# Mutating a nanobody against a BON domain-containing protein

The target is a BON domain-containing protein from Rubinisphaera: MSYQVAFASQGREQAASIHRAIRASTGGLIRELNVETQSDRVVVTGKTSSYYHKQLVTRAVLNNIVSEDTLHNNIQVSNRLPR

The starting nanobody, numbered sequentially along its chain: QVQLVESGGGVVQTGDSLMLSCTVSGHTFSNYGAGWFRQTPRKQREFVAAITESGDFTIYGNSVKGRFTVSRDNAKNMVYLRMNSLKPEDTAVYFCAVSASENSISRSAKSYGYWGQGTQVTVSS

Folding the sequences together gives this model.
Amino acid sequence: MSYQVAFASQGREQAASIHRAIRASTGGLIRELNVETQSDRVVVTGKTSSYYHKQLVTRAVLNNIVSEDTLHNNIQVSNRLPR
Amino acid sequence: QVQLVESGGGVVQTGDSLMLSCTVSGHTFSNYGAGWFRQTPRKQREFVAAITESGDFTIYGNSVKGRFTVSRDNAKNMVYLRMNSLKPEDTAVYFCAVSASENSISRSAKSYGYWGQGTQVTVSS
Repeated sequence: MSYQVAFASQGREQAASIHRAIRASTGGLIRELNVETQSDRVVVTGKTSSYYHKQLVTRAVLNNIVSEDTLHNNIQVSNRLPR
Repeated sequence: QVQLVESGGGVVQTGDSLMLSCTVSGHTFSNYGAGWFRQTPRKQREFVAAITESGDFTIYGNSVKGRFTVSRDNAKNMVYLRMNSLKPEDTAVYFCAVSASENSISRSAKSYGYWGQGTQVTVSS
């Protein structure tokens, strides 16, 4: 873990809170879930087989941000779903 | 060429309801979030409402929460703003906007890449 990257305190607690909210909302079904906060955005990545769970991620994040930050929901939904 | 065209503005009385529509053309609209902003001559552009690309989630400005509803119809490339219980302070030019990025939603005007020309809403006492 790089010292310079891991512990920028301005976003750390918000990212952890969002991560917990997502796990609670999705029952832990988002694999490889990562939440990054930056000065003006929240970026969520991960994998799921369910578009419904991707939508639950959006709800969880929007309930936990009140700033002008932009949410980027980059959760990947499985290729096994019908087109 | 992307075009956004608002309609449905007009002059109404305090307490009235009004529906604004925005037609989006020249764009793969269904992958992008959309929003509504408003502008008065004396203030910076104010966030009104935004909606995700799927239409399942919405966010609102504090001054309109509980009175306004944003919705979308992706088959028709339309965004709507239903405004209930209108007040004189809702008087403004209303703009629809489409997000600059796929899969994103924001209260910030800088996150929107395409804008309409606006429609005037005037609420009389």

All structures here, and every verdict on whether binding rises, falls or holds, come from computation rather than measurement.

## D56N and F57L

The mutant with D56N and F57L, both in CDR2, ranks level with the starting design, which remains the working design. Asp56 packs against the target's helical Gln55, and Asn56 adds a hydrogen bond to it. Leu57 keeps phenylalanine's contacts with target Thr58 and Arg59 but loses Gln55. Binder Ser106 also gains a hydrogen bond to the target's Asp69 backbone. Gains and losses may cancel.

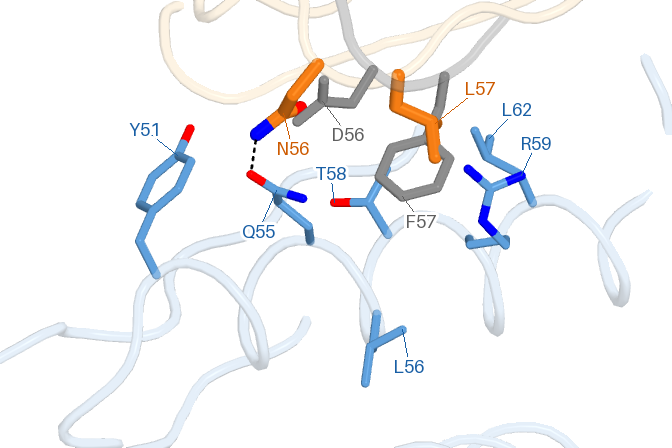
D56N and F57L near target Gln55, Thr58 and Arg59, with old side chains gray, new ones orange and target residues blue. Each close-up shows one of several predicted models, with close polar atoms joined by dashes; the text counts only contacts that most of the models share.

## S104Q and R107M

Together, S104Q and R107M in CDR3 are expected to hurt binding. Ser104 rests against His72 on a target strand, while Arg107 only grazes target Ser67 and Glu68. The mutant cannot be placed reliably on the target, so neither mutation can be singled out.

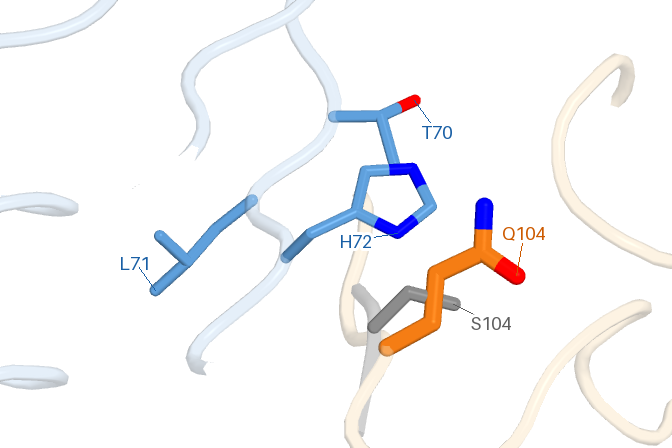
S104Q beside target Thr70, Leu71 and His72.

## T52Y

Predicted affinity is essentially unchanged by T52Y in CDR2. Threonine hardly reaches target Thr58, whereas the longer tyrosine packs against it and forms a hydrogen bond. Binder Ser106 and Arg107 also gain hydrogen bonds to the target backbone at Asp69 and Ile65, respectively. The contacts do not explain the lack of benefit, and Thr52 stays.

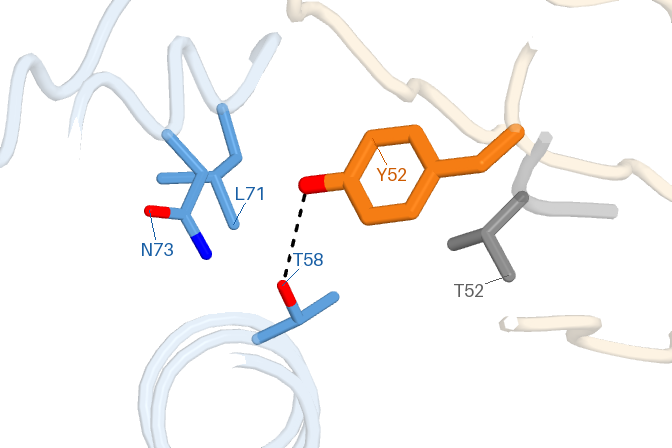
T52Y with target Thr58, Leu71 and Asn73.

## I105R and S108E

The CDR3 pair I105R and S108E ranks lower. Ile105 packs against target Leu62 and Leu71 and pairs its backbone with Leu71, while Ser108 skims target Glu68. No dependable model of the mutant complex emerges. Arginine may suit the leucines poorly, or glutamate may repel Glu68.

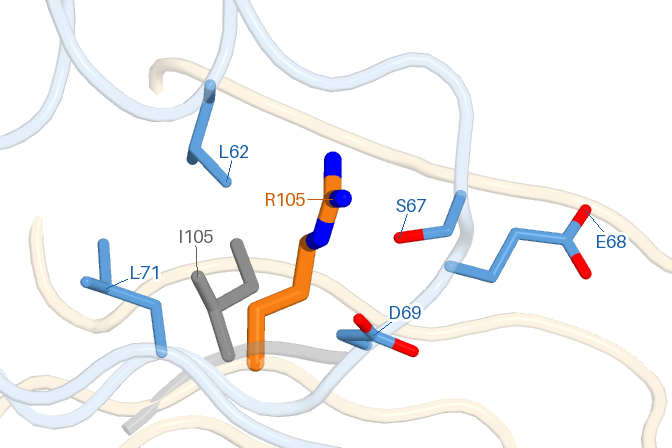
I105R near target Leu62, Asp69 and Leu71.

## N103D and S108K

Combining N103D and S108K in CDR3 is predicted to strengthen binding, and this mutant becomes the working design. Asp103 retains asparagine's backbone hydrogen bond with target Asn73 and adds a salt bridge to target Lys54. Lys108 packs against target Glu68, which serine only brushed. Both new charges complement their neighbors, so either could contribute.

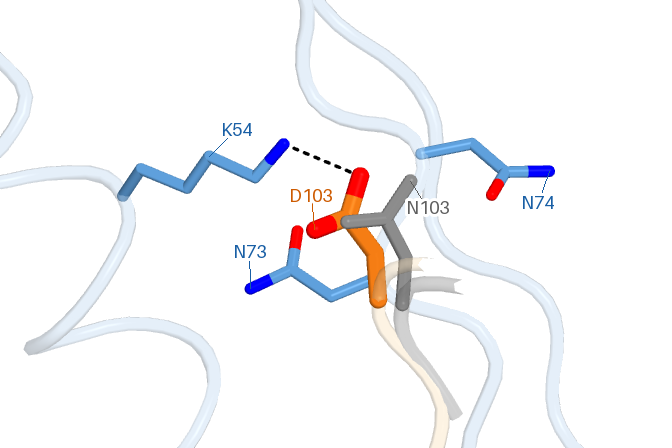
N103D with target Lys54, Asn73 and Asn74.

## S54R and S106D

Predicted affinity is lower with S54R in CDR2 and S106D in CDR3. Ser54 hydrogen-bonds to target Gln55, and Ser106 both packs against and hydrogen-bonds to target Thr70. The mutant's binding mode is uncertain, but arginine may be too bulky, or aspartate too close to the target's acidic Glu68 and Asp69.

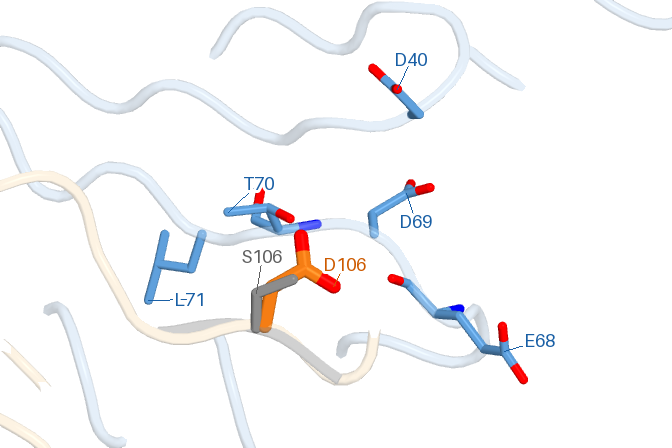
S106D, overlaid on the earlier design's pose, near target Glu68, Asp69 and Thr70.

## D103Q and S104Y

The CDR3 mutant carrying D103Q and S104Y ranks far lower. Neutral glutamine cannot keep the salt bridge from Asp103 to target Lys54, and tyrosine puts a large ring where serine meets target His72. Either could matter, and the modelled complex is too uncertain to say which.

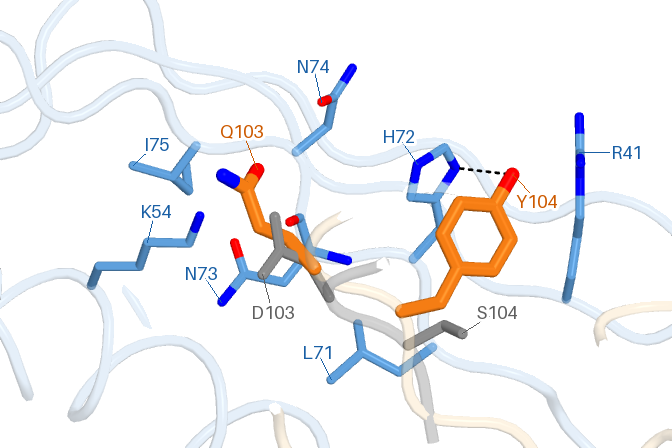
D103Q and S104Y near target Lys54, His72 and Asn73.

## F57N

On its own, F57N in CDR2 is expected to help, and it joins the working design. Phe57 lies against Gln55, Thr58, Arg59 and Leu62 of the target helix. Asparagine still packs against Thr58, Arg59 and Leu62, and now hydrogen-bonds to the Gln55 backbone. This largely polar surface seems to favor a small amide over an aromatic ring.

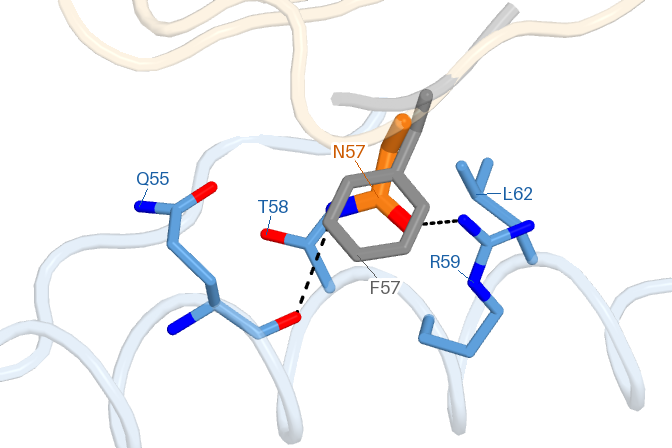
F57N with target Gln55, Thr58, Arg59 and Leu62.

## I59Y and S106D

Pairing I59Y in CDR2 with S106D in CDR3 is predicted to weaken binding greatly. Ile59 makes a hydrophobic contact with target Leu62, and Ser106 hydrogen-bonds to target Thr70. The mutant has no trustworthy placement. Both mutants containing Asp106 rank lower, which casts suspicion on it, though tyrosine might also crowd Leu62.

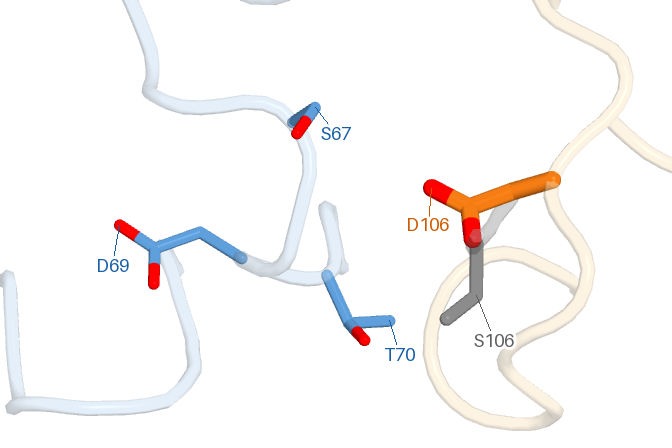
S106D near target Ser67, Asp69 and Thr70.

## E53N and S101D

With E53N in CDR2 and S101D in CDR3, predicted affinity holds steady, and neither is kept. Glu53 has only a faint contact with target Gln55, and Asn53 has no consistent partner. Asp101 packs against target His72, which serine scarcely reached. Both positions appear peripheral.

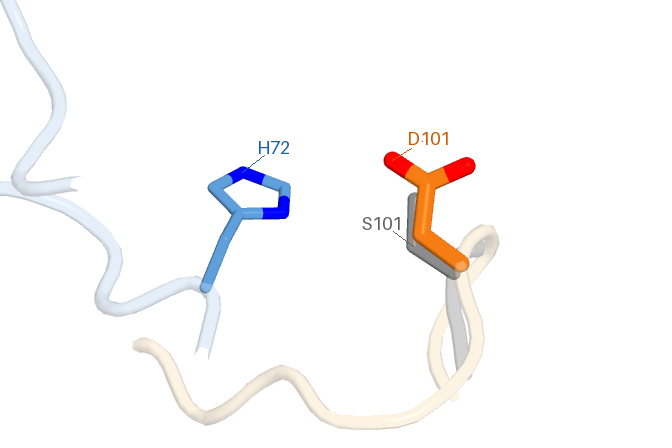
S101D beside target His72.

## N57L

The single CDR2 mutation N57L ranks far lower. Leucine preserves the packing against target Thr58, Arg59 and Leu62 but loses the hydrogen bond to the target's Gln55 backbone. The two side chains are similar in size, so polarity probably matters. This fits the earlier tie between Leu57, accompanied by D56N, and Phe57: neither side chain can make that bond.

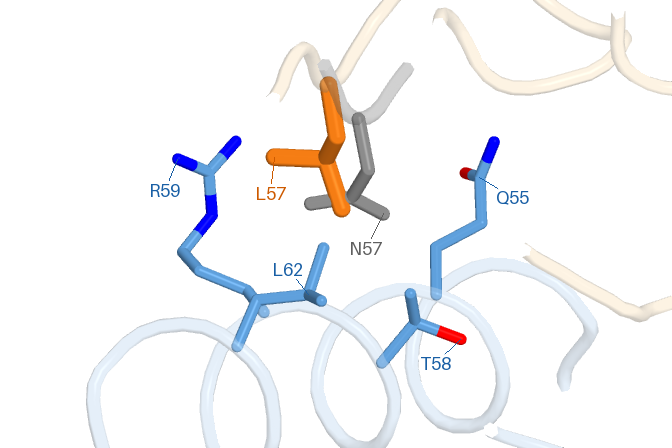
N57L with target Gln55, Thr58, Arg59 and Leu62.

## S101Y and S104P

Predicted affinity is much lower with S101Y and S104P in CDR3. Ser101 lies at the edge of target His72, and Ser104 packs against it. The mutant complex is not modelled convincingly. Proline might distort the backbone between binder residues 103 and 105, which both pair with the target strand, but tyrosine's bulk could also be responsible.

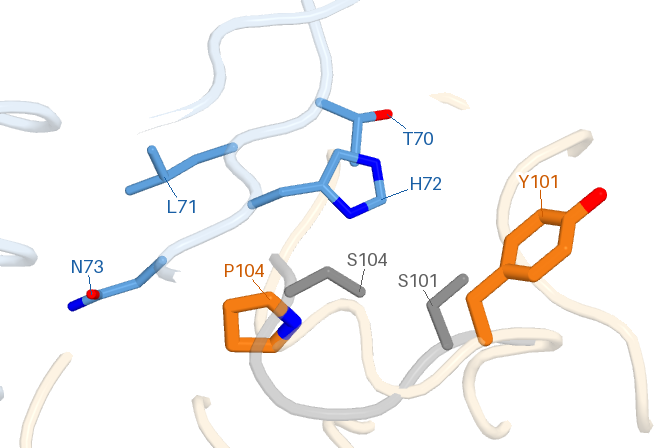
S101Y and S104P, overlaid on the earlier design's pose, near target Leu71, His72 and Asn73.

## K110G and S111T

The CDR3 mutations K110G and S111T leave the ranking about the same and are not adopted. Glycine removes the salt bridge from Lys110 to target Asp40, and Thr111 only brushes target Thr70, to which serine hydrogen-bonded. These interactions apparently contribute little, perhaps because exposed polar groups are served nearly as well by water.

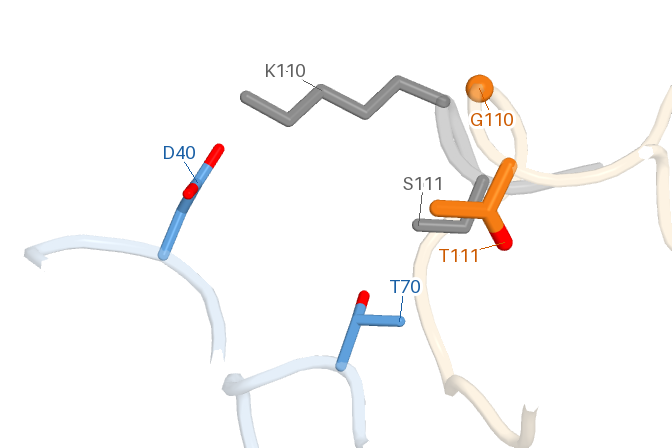
K110G and S111T with target Asp40 and Thr70.

## D56P

D56P in CDR2 is expected to make little difference, so Asp56 stays. Proline still packs against target Gln55 but loses a hydrogen bond between the binder backbone and target Arg59. Meanwhile, binder Ser54 gains packing and a hydrogen bond with target Tyr51, which may compensate.

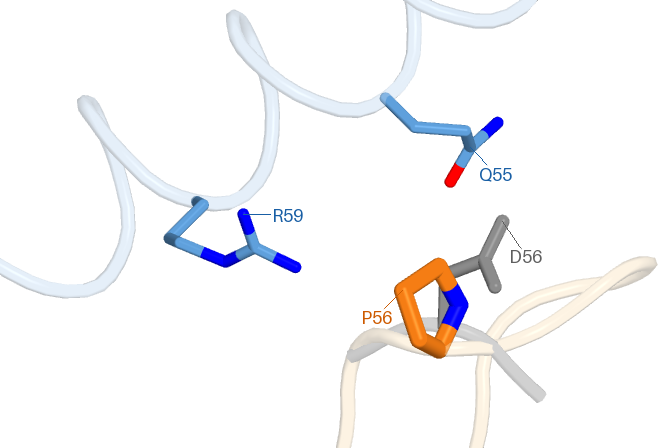
D56P beside target Gln55 and Arg59.

## T52L and N57D

The CDR2 pair T52L and N57D is predicted to weaken binding sharply. Thr52 lightly touches target Gln55 and Thr58, while Asn57 hydrogen-bonds to the Gln55 backbone. No reliable complex is obtained. Aspartate lacks asparagine's side-chain hydrogen-bond donor, a plausible cost despite the positive target Arg59 nearby, though Leu52 may share the blame.

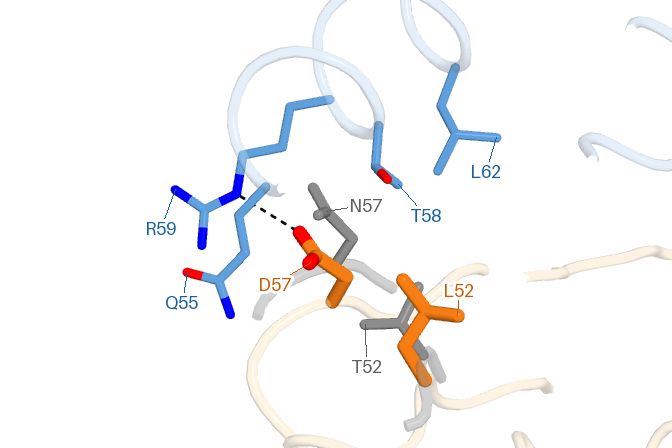
T52L and N57D with target Gln55, Thr58 and Arg59.

## S104T and K108S

The CDR3 mutant with S104T and K108S ranks far higher and becomes the working design. Thr104 keeps serine's packing against target His72 and adds a hydrogen bond, and its branched side chain may favor an extended backbone. Residue 108, serine once more, now packs against target Asp69 instead of Glu68. Binder Lys110 loses its salt bridge to target Asp40, again suggesting that it is dispensable. Either mutation could drive the gain.

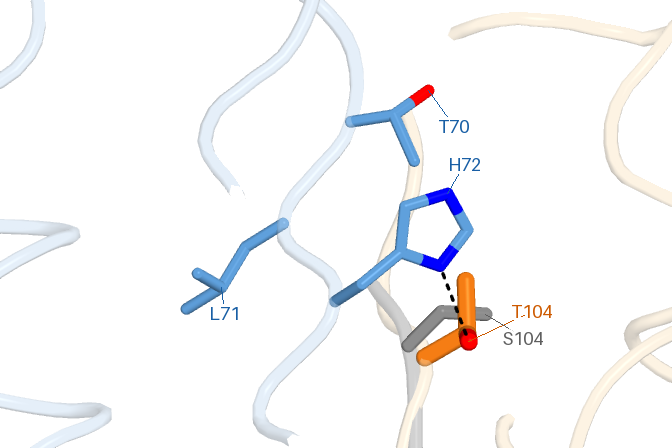
S104T beside target Thr70, Leu71 and His72.

## The resulting design

The best design overall carries F57N, N103D and S104T. It ranks far higher than the start, and its interface is modelled with confidence: QVQLVESGGGVVQTGDSLMLSCTVSGHTFSNYGAGWFRQTPRKQREFVAAITESGDNTIYGNSVKGRFTVSRDNAKNMVYLRMNSLKPEDTAVYFCAVSASEDTISRSAKSYGYWGQGTQVTVSS

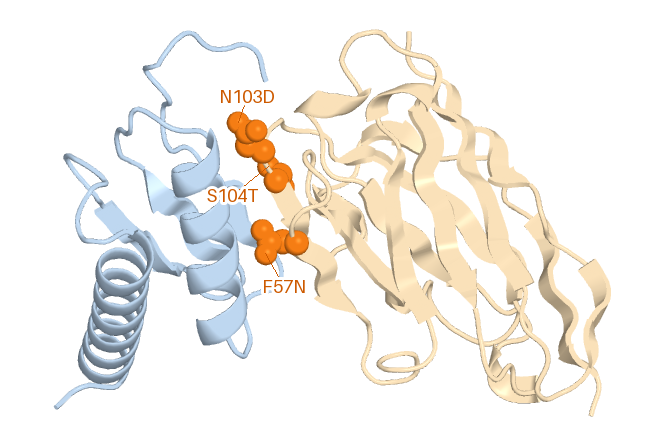
The whole final complex, with the target pale blue, the binder pale orange and side chains that differ from the start as orange spheres.

## What this target wants from a binder

The predictions favor a CDR3 that runs along the target's Asp69 to Asn73 segment, with backbone hydrogen bonds from binder residues 103, 105 and 107. The preferred pattern has an acidic residue at 103 for target Lys54, threonine at 104 for target His72, hydrophobic Ile105 against target Leu62 and Leu71, and a small hydroxyl at 106 for target Thr70.

Against the target helix, they favor Ser54 bonding to Gln55, Ile59 packing on Leu62, and a small neutral amide at binder position 57. Asn57 has the clearest support from single mutations, although in the final model its hydrogen bond goes to target Arg59. Binder positions 53, 56, 110 and 111 tolerate the changes tried.

The predictions argue against hydrophobic side chains at 57. On the weaker evidence of paired mutations, they also discourage aspartate at 57 or 106, large residues or proline at 104, and arginine at 105.